Engineer: What makes this site hard to bind? The target is a PilZ domain-containing protein from Spirochaetota, and the binder is an antibody Fv.

Analyst: It offers mixed chemistry. Arg21, Lys34, Arg71, Lys74 and Lys75 are positive, Asp19, Glu69 and Glu73 are negative, and Pro42, Tyr43, Ile45, Trp72 and Phe80 give nonpolar surface between them. A binder has to pair the charges and also cover the greasy patches. Structures and outcomes here are all computed, and no experiment has tested them.

Engineer: These are the starting sequences, with residues counted sequentially along each chain.

Target: MSEHRMEPRNQGYAKTIMDSRPGYLRNLTEEGCKIVTVSALPYSIGEILTFQILPDETSGLDRMTVTAELRWEKKDGPYFVYGFLISNFASENDREIYFKLVTQYNRA

Starting design: VH: QVQLQQSGAELAKPGASVNLSCKASGYTFTYYPMHWVKQRPGQGLEWIGYIYPGEDVDSYNQQFKDKATLTADKSSSTAYMQLSRLTYEDSSVYYCARLNYSRSNVKGPDHVWGTGTTVTVSS VL: DVLMTQIPLSLPVSLGDQASISCRSSQNSVDDGRKNLLEWYLQKPGQSPKLLIYKLSNRFSGVPDRFSGSGSGTDFTLKISRVEAEDLGVYYCFQKFEMQRTFGSGTKLEIK

The first mutant changes heavy-chain Arg103 to Phe. Arg103, in CDR-H3, only grazes target Ile48. Does an aromatic ring do more there?

Analyst: The predicted effect is about nil, so the working design stays as it is. Phe103 does pack against target Gly46 and Glu47, but light-chain Lys35 loses its salt bridge with target Asp19. The gain and the loss may offset each other.

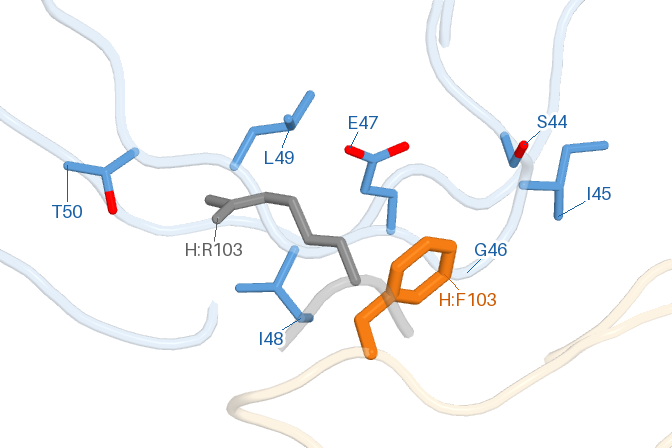
Heavy-chain Arg103 to Phe, with the old side chain in gray, the new one in orange and target residues including Gly46, Glu47 and Ile48 in blue. These views use one predicted model apiece and draw its polar contacts as dashes; only those that persist from model to model count as bonds in the text.

Engineer: Next come two mutations together: heavy-chain Val57 to Phe in CDR-H2 and light-chain Lys35 to Phe in CDR-L1. Val57 packs on target Trp72 and Lys74. Lys35 bridges to Asp19 and lies against Pro42 and Tyr43.

Analyst: This mutant is predicted to impair binding and is dropped. Phe57 adds contact with target Glu73, and Phe35 still covers Asp19, Pro42 and Tyr43. However, heavy-chain Tyr50 comes off Ile45, and heavy-chain Asp58 loses both its backbone hydrogen bond and its salt bridge to Lys74. The bulkier Phe57 may disturb its neighbors, though the pair can't be separated.

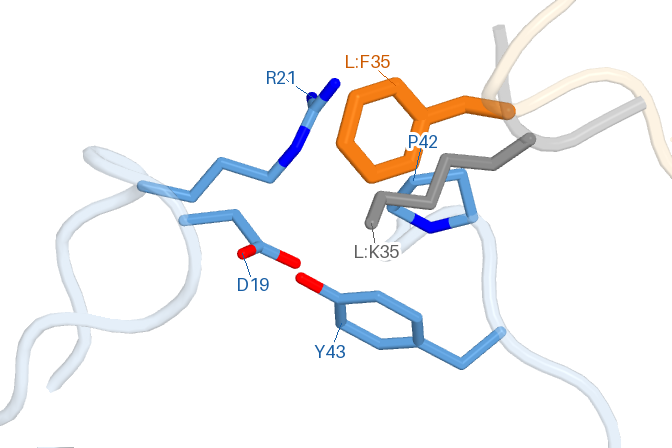
Light-chain Lys35 to Phe, near target Asp19, Arg21, Pro42 and Tyr43.

Engineer: What about light-chain Asp32 to Glu, also in CDR-L1? Asp32 has no steady contact with the target.

Analyst: No real change is predicted, and the mutation isn't kept. Glu32 has no steady contact either. Elsewhere, heavy-chain Asn100 settles on target Ile45 while light-chain Lys35 loses its bridge to Asp19. The swap keeps the negative charge, which probably explains why so little happens.

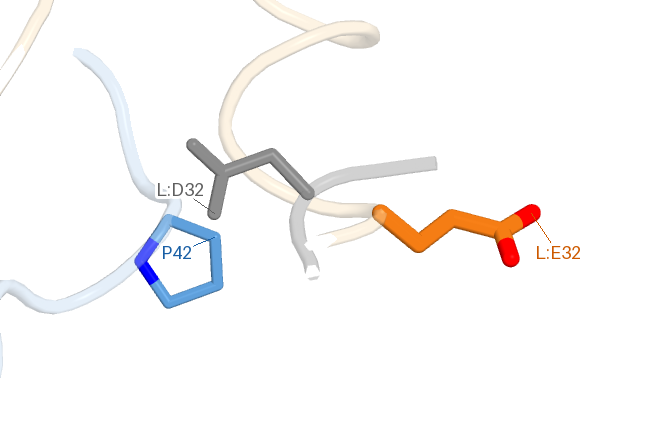
Light-chain Asp32 to Glu, with target Pro42.

Engineer: Now heavy-chain Asn100 to Gly, in CDR-H3. Asn100 makes only slight contact with target Ile45 and Gly46.

Analyst: It is inferior by the score, so Asn100 stays. Gly100 still brushes Ile45, but the neighborhood rearranges. Heavy-chain Tyr101 trades its hydrogen bond to Ser44 for a backbone-to-backbone one with Ile45 and new packing on Gly46 and Glu47, and light-chain Lys96 no longer packs on Glu73. Glycine's flexibility may make the loop less settled.

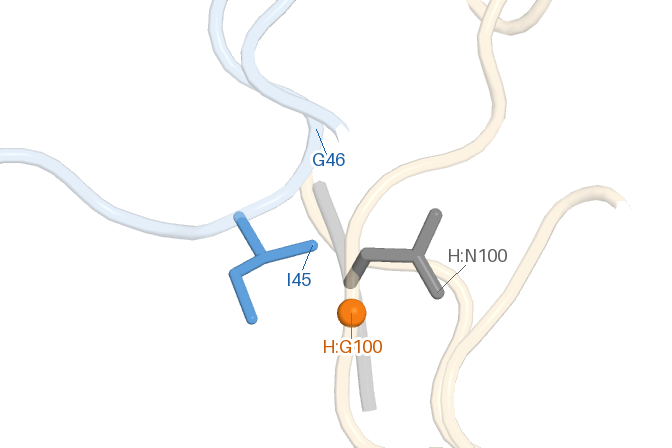
Heavy-chain Asn100 to Gly, beside target Ile45 and Gly46.

Engineer: Another pair: heavy-chain Tyr50 to Lys in CDR-H2 and light-chain Arg101 to Lys in CDR-L3. Tyr50 packs on target Ile45, and its side chain hydrogen-bonds to the backbone of Glu73. Arg101 forms a salt bridge with Glu73.

Analyst: A large predicted loss, and the working design is unchanged. The model can't place this mutant reliably, so its new contacts can't be read. Lysine has no aromatic ring to cover Ile45, which may hurt at position 50, but the two mutations aren't tested apart.

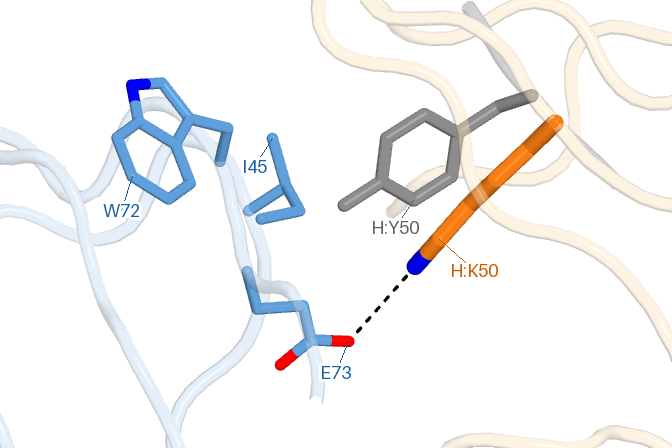
Heavy-chain Tyr50 to Lys, with target Ile45, Trp72 and Glu73.

Engineer: Heavy-chain Ser59 to Leu puts a greasy side chain in CDR-H2, where the serine just reaches target Glu73. Does that help?

Analyst: Predicted binding holds level, and Ser59 is retained. Leu59 makes only light contact with Glu73 and Lys75. Heavy-chain Asp58 loses both contacts with Lys74, and Tyr101 swaps its hydrogen bond to Ser44 for a backbone one with Ile45. The contacts alone don't explain why those losses cost nothing.

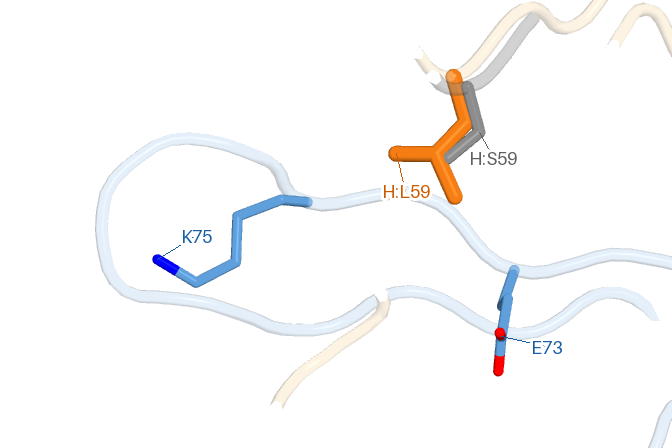
Heavy-chain Ser59 to Leu, near target Glu73 and Lys75.

Engineer: Heavy-chain Tyr31 to Phe removes just a hydroxyl in CDR-H1. The tyrosine packs on target Arg71.

Analyst: The two are predicted to be about equal, and Tyr31 remains. Phe31 packs on Arg71 as before, which suggests that the ring matters here more than the hydroxyl.

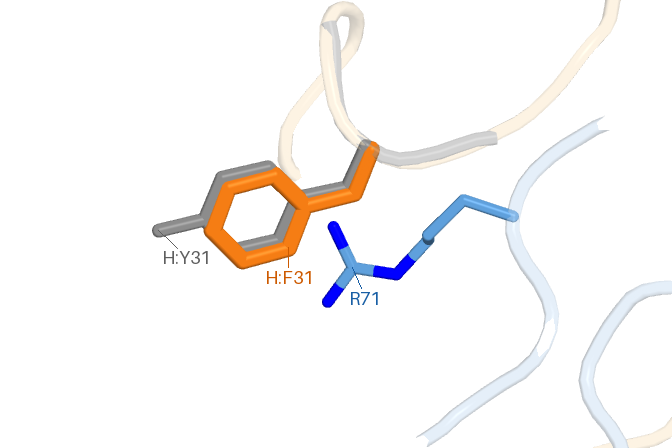
Heavy-chain Tyr31 to Phe, against target Arg71.

Engineer: Light-chain Asp31 to Lys reverses a charge in CDR-L1. The aspartate sits at the margin of contact with target Arg21.

Analyst: Surprisingly, binding is predicted to be about the same, and the mutation isn't adopted. Lys31 has no steady contact, and light-chain Lys35 loses its bridge to Asp19. Asp31 was touching Arg21 only weakly, so there was probably little to lose.

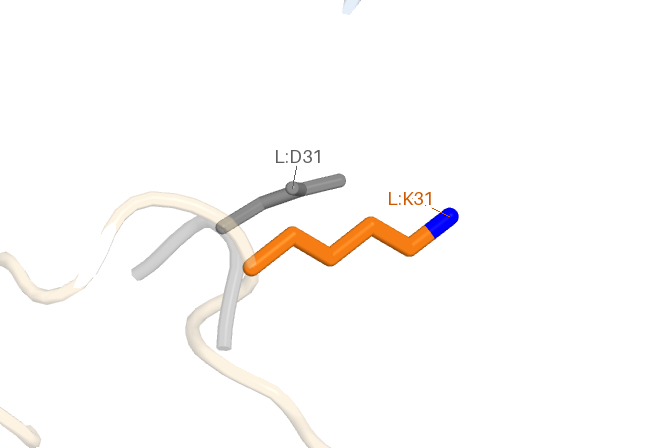
Light-chain Asp31 to Lys, where no target residue is close enough to be drawn.

Engineer: Heavy-chain Glu55 to Ser, in CDR-H2, shortens a busy residue. Glu55 bridges to target Lys34, and it hydrogen-bonds to and packs on Trp72.

Analyst: This mutant is predicted to bind far worse, so Glu55 stays. No dependable pose comes out of the model, so there are no new contacts to compare. Serine is short and uncharged and can't form the salt bridge with Lys34, which is the likeliest reason.

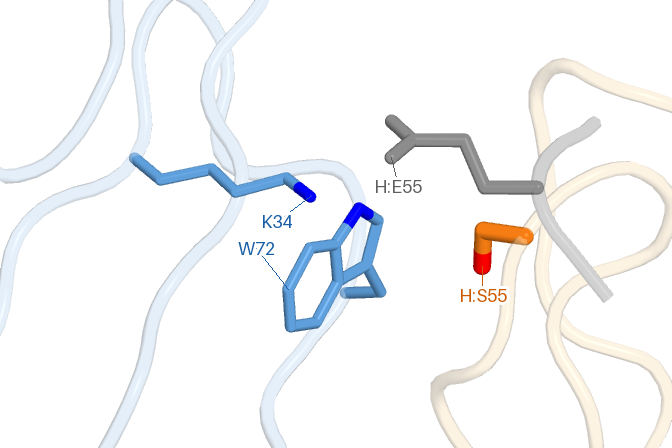
Heavy-chain Glu55 to Ser, laid onto the earlier design's pose, with target Lys34 and Trp72.

Engineer: Light-chain Arg34 to Trp, in CDR-L1, replaces a residue with no steady target contact.

Analyst: It is predicted to improve binding, and the mutant becomes the working design. Trp34 packs on target Ala40, Leu41 and Pro42, even though light-chain Lys35 loses its bridge to Asp19. A large aromatic side chain suits this nonpolar stretch, which probably outweighs that loss.

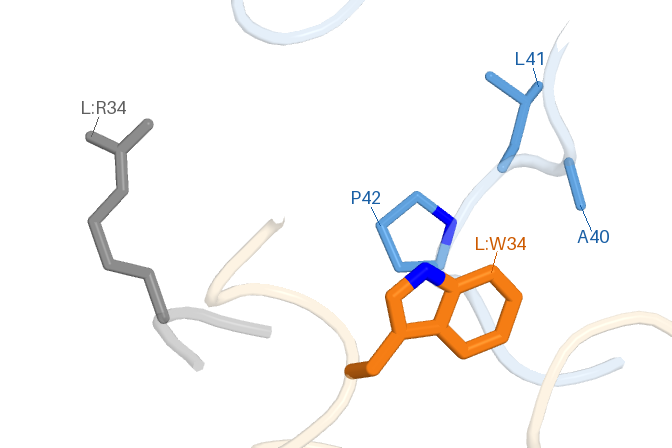
Light-chain Arg34 to Trp, with the old binder laid onto the new pose, near target Ala40, Leu41 and Pro42.

Engineer: With Trp34 in place, one mutant puts arginine back at light-chain 34 and also changes heavy-chain Val106 to Asn. Val106, in CDR-H3, has no steady target contact, while Trp34 covers Ala40, Leu41 and Pro42.

Analyst: Predicted to diminish binding, it is rejected. Arg34 has no steady contact and neither does Asn106, although light-chain Lys35 regains its bridge to Asp19 and packs on Pro42. Losing the tryptophan's nonpolar contact is the likely cause, but Asn106 could contribute.

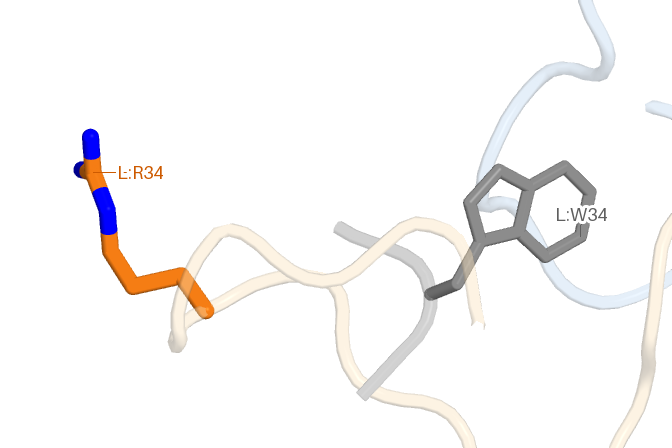
Light-chain Trp34 to Arg, with the old binder laid onto the new pose and no target residue close enough to be drawn.

Engineer: Back to light-chain Asp31, now changed to Tyr. In the current working design, this aspartate forms a salt bridge with target Arg21.

Analyst: Tyr31 is predicted to bind worse, and Asp31 stays. The tyrosine finds no steady contact. The earlier lysine cost little, but that was in the starting design, where Asp31 barely met Arg21. Here a formed salt bridge is given up, which may be the difference.

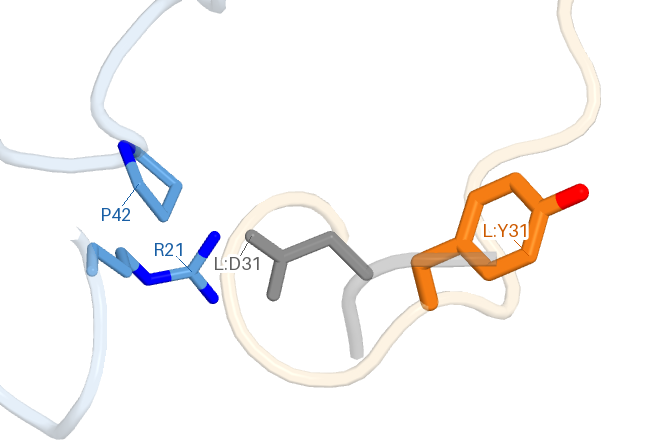
Light-chain Asp31 to Tyr, with target Arg21 and Pro42.

Engineer: The next mutant combines light-chain Asp32 to Glu with light-chain Gly33 to Lys. Asp32 has no steady contact, and Gly33 only skims target Arg21 and Pro42.

Analyst: Together they are predicted to boost binding, and both are carried forward. Lys33 forms a salt bridge with target Asp19 and packs on Pro42. Glu32 still has no steady contact, and light-chain Lys55 loses its bridge to Glu47. The new charge pair probably helps most, since Asp32 to Glu alone did little in the starting design, but Lys33 isn't tested by itself.

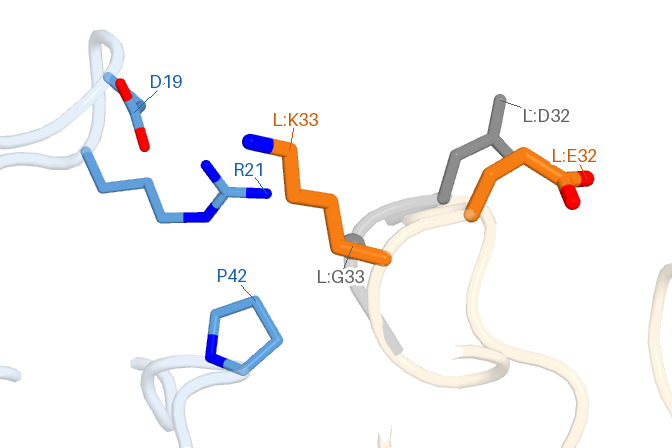
Light-chain Gly33 to Lys and Asp32 to Glu, beside target Asp19, Arg21 and Pro42.

Engineer: Heavy-chain Pro109 to Tyr, in CDR-H3? The proline has no steady target contact.

Analyst: The mutant is inferior by the score, so Pro109 is kept. Tyr109 just reaches target Glu69. Light-chain Lys55 recovers its bridge to Glu47, while light-chain Lys96 stops packing on Glu73. Those contacts don't clearly account for the loss, though replacing a rigid proline may alter the loop.

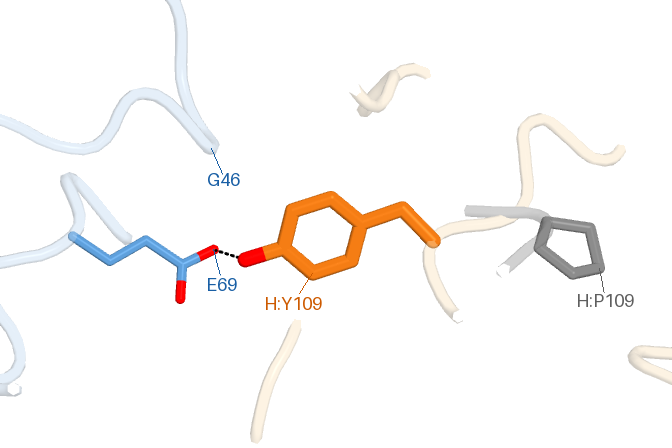
Heavy-chain Pro109 to Tyr, with the old binder laid onto the new pose, near target Gly46 and Glu69.

Engineer: Two more together: heavy-chain Ser59 to Arg and light-chain Met99 to Asp. Ser59 lightly touches target Glu73. Met99, in CDR-L3, packs on Glu73, Lys74, Lys75, Phe80 and Tyr82.

Analyst: The predicted loss is large, and neither is kept. Arg59 and Asp99 each only graze Lys75. Heavy-chain Glu55 loses its hydrogen bond to Trp72, and Asp58 loses both contacts with Lys74, despite new packing of heavy-chain Arg103 on Glu69 and a light-chain Lys55 bridge to Glu47. Small, charged Asp99 can't replace methionine's broad nonpolar contact, a likely factor, but the mutations aren't separated.

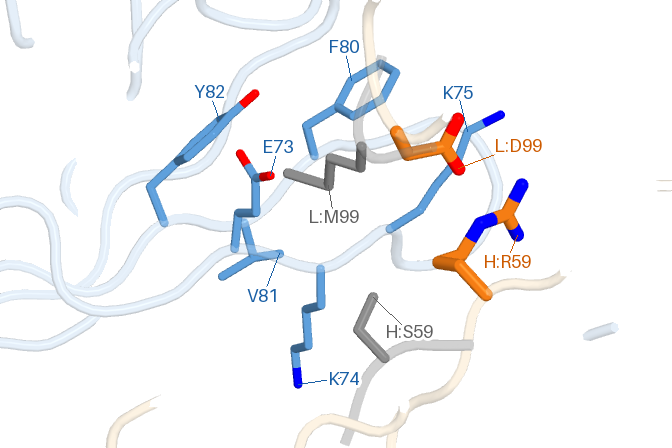
Light-chain Met99 to Asp and heavy-chain Ser59 to Arg, around target Glu73, Lys74, Lys75, Phe80, Val81 and Tyr82.

Engineer: Light-chain Leu37 to Lys, in CDR-L1? The leucine packs on target Pro42, Tyr43 and Ser44.

Analyst: It is predicted to bind far worse, and Leu37 stays. Lys37 actually gains a salt bridge with target Glu47 and a hydrogen bond to the backbone of Pro42, and still packs on Pro42 and Tyr43. Light-chain Lys96 loses its packing on Glu73. Putting a charge where a nonpolar side chain sat probably costs more than the new polar contacts return.

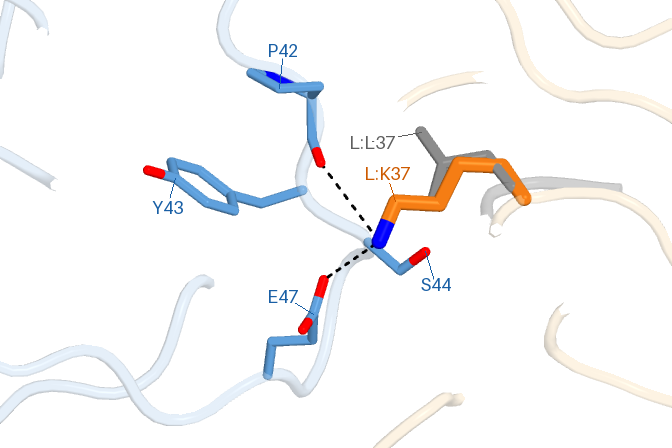
Light-chain Leu37 to Lys, with target Pro42, Tyr43, Ser44 and Glu47.

Engineer: Which design is best overall, then?

Analyst: The one carrying light-chain Arg34 to Trp, Asp32 to Glu and Gly33 to Lys. It is predicted to bind far better than the starting design.

Final design: VH: QVQLQQSGAELAKPGASVNLSCKASGYTFTYYPMHWVKQRPGQGLEWIGYIYPGEDVDSYNQQFKDKATLTADKSSSTAYMQLSRLTYEDSSVYYCARLNYSRSNVKGPDHVWGTGTTVTVSS VL: DVLMTQIPLSLPVSLGDQASISCRSSQNSVDEKWKNLLEWYLQKPGQSPKLLIYKLSNRFSGVPDRFSGSGSGTDFTLKISRVEAEDLGVYYCFQKFEMQRTFGSGTKLEIK

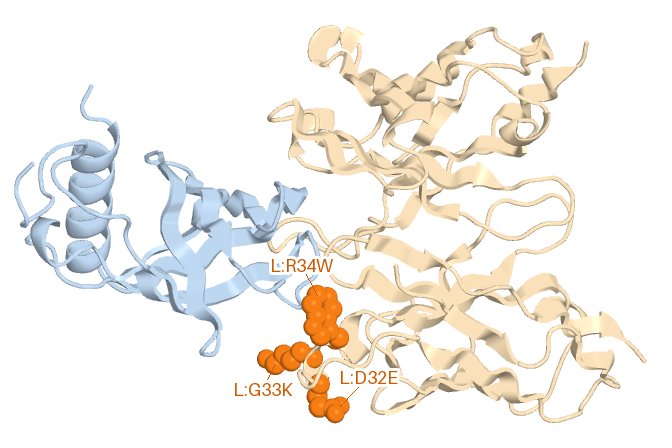
The whole final complex, with the target in pale blue, the binder in pale orange and the side chains that differ from the start as orange spheres.

Engineer: So what does this target want from a binder?

Analyst: The predictions favor nonpolar cover on the light chain: a large aromatic at 34 over Ala40, Leu41 and Pro42, and an uncharged, greasy residue at 37 over Pro42 and Tyr43. Methionine at 99 looks valuable too, though its only test came with a second mutation.

Charges should face their opposites. Heavy-chain Glu55, which meets Lys34 and Trp72, has the clearest support. Light-chain Asp31 is worth keeping where it pairs with Arg21, and a lysine at 33 probably helps by reaching Asp19. The bridge from light-chain Lys35 to Asp19 seems dispensable, since several mutants lose it without a predicted penalty.

On the heavy chain, position 31 needs an aromatic ring but not its hydroxyl. Tyr50 appears important, again with doubt from a paired test. In CDR-H3, Asn100 and Pro109 are best left alone despite their weak contacts.

What to avoid is a charge in a nonpolar contact, a short side chain in place of Glu55, or trusting a new contact on its own: Lys37 gains a salt bridge and is still predicted to bind much worse.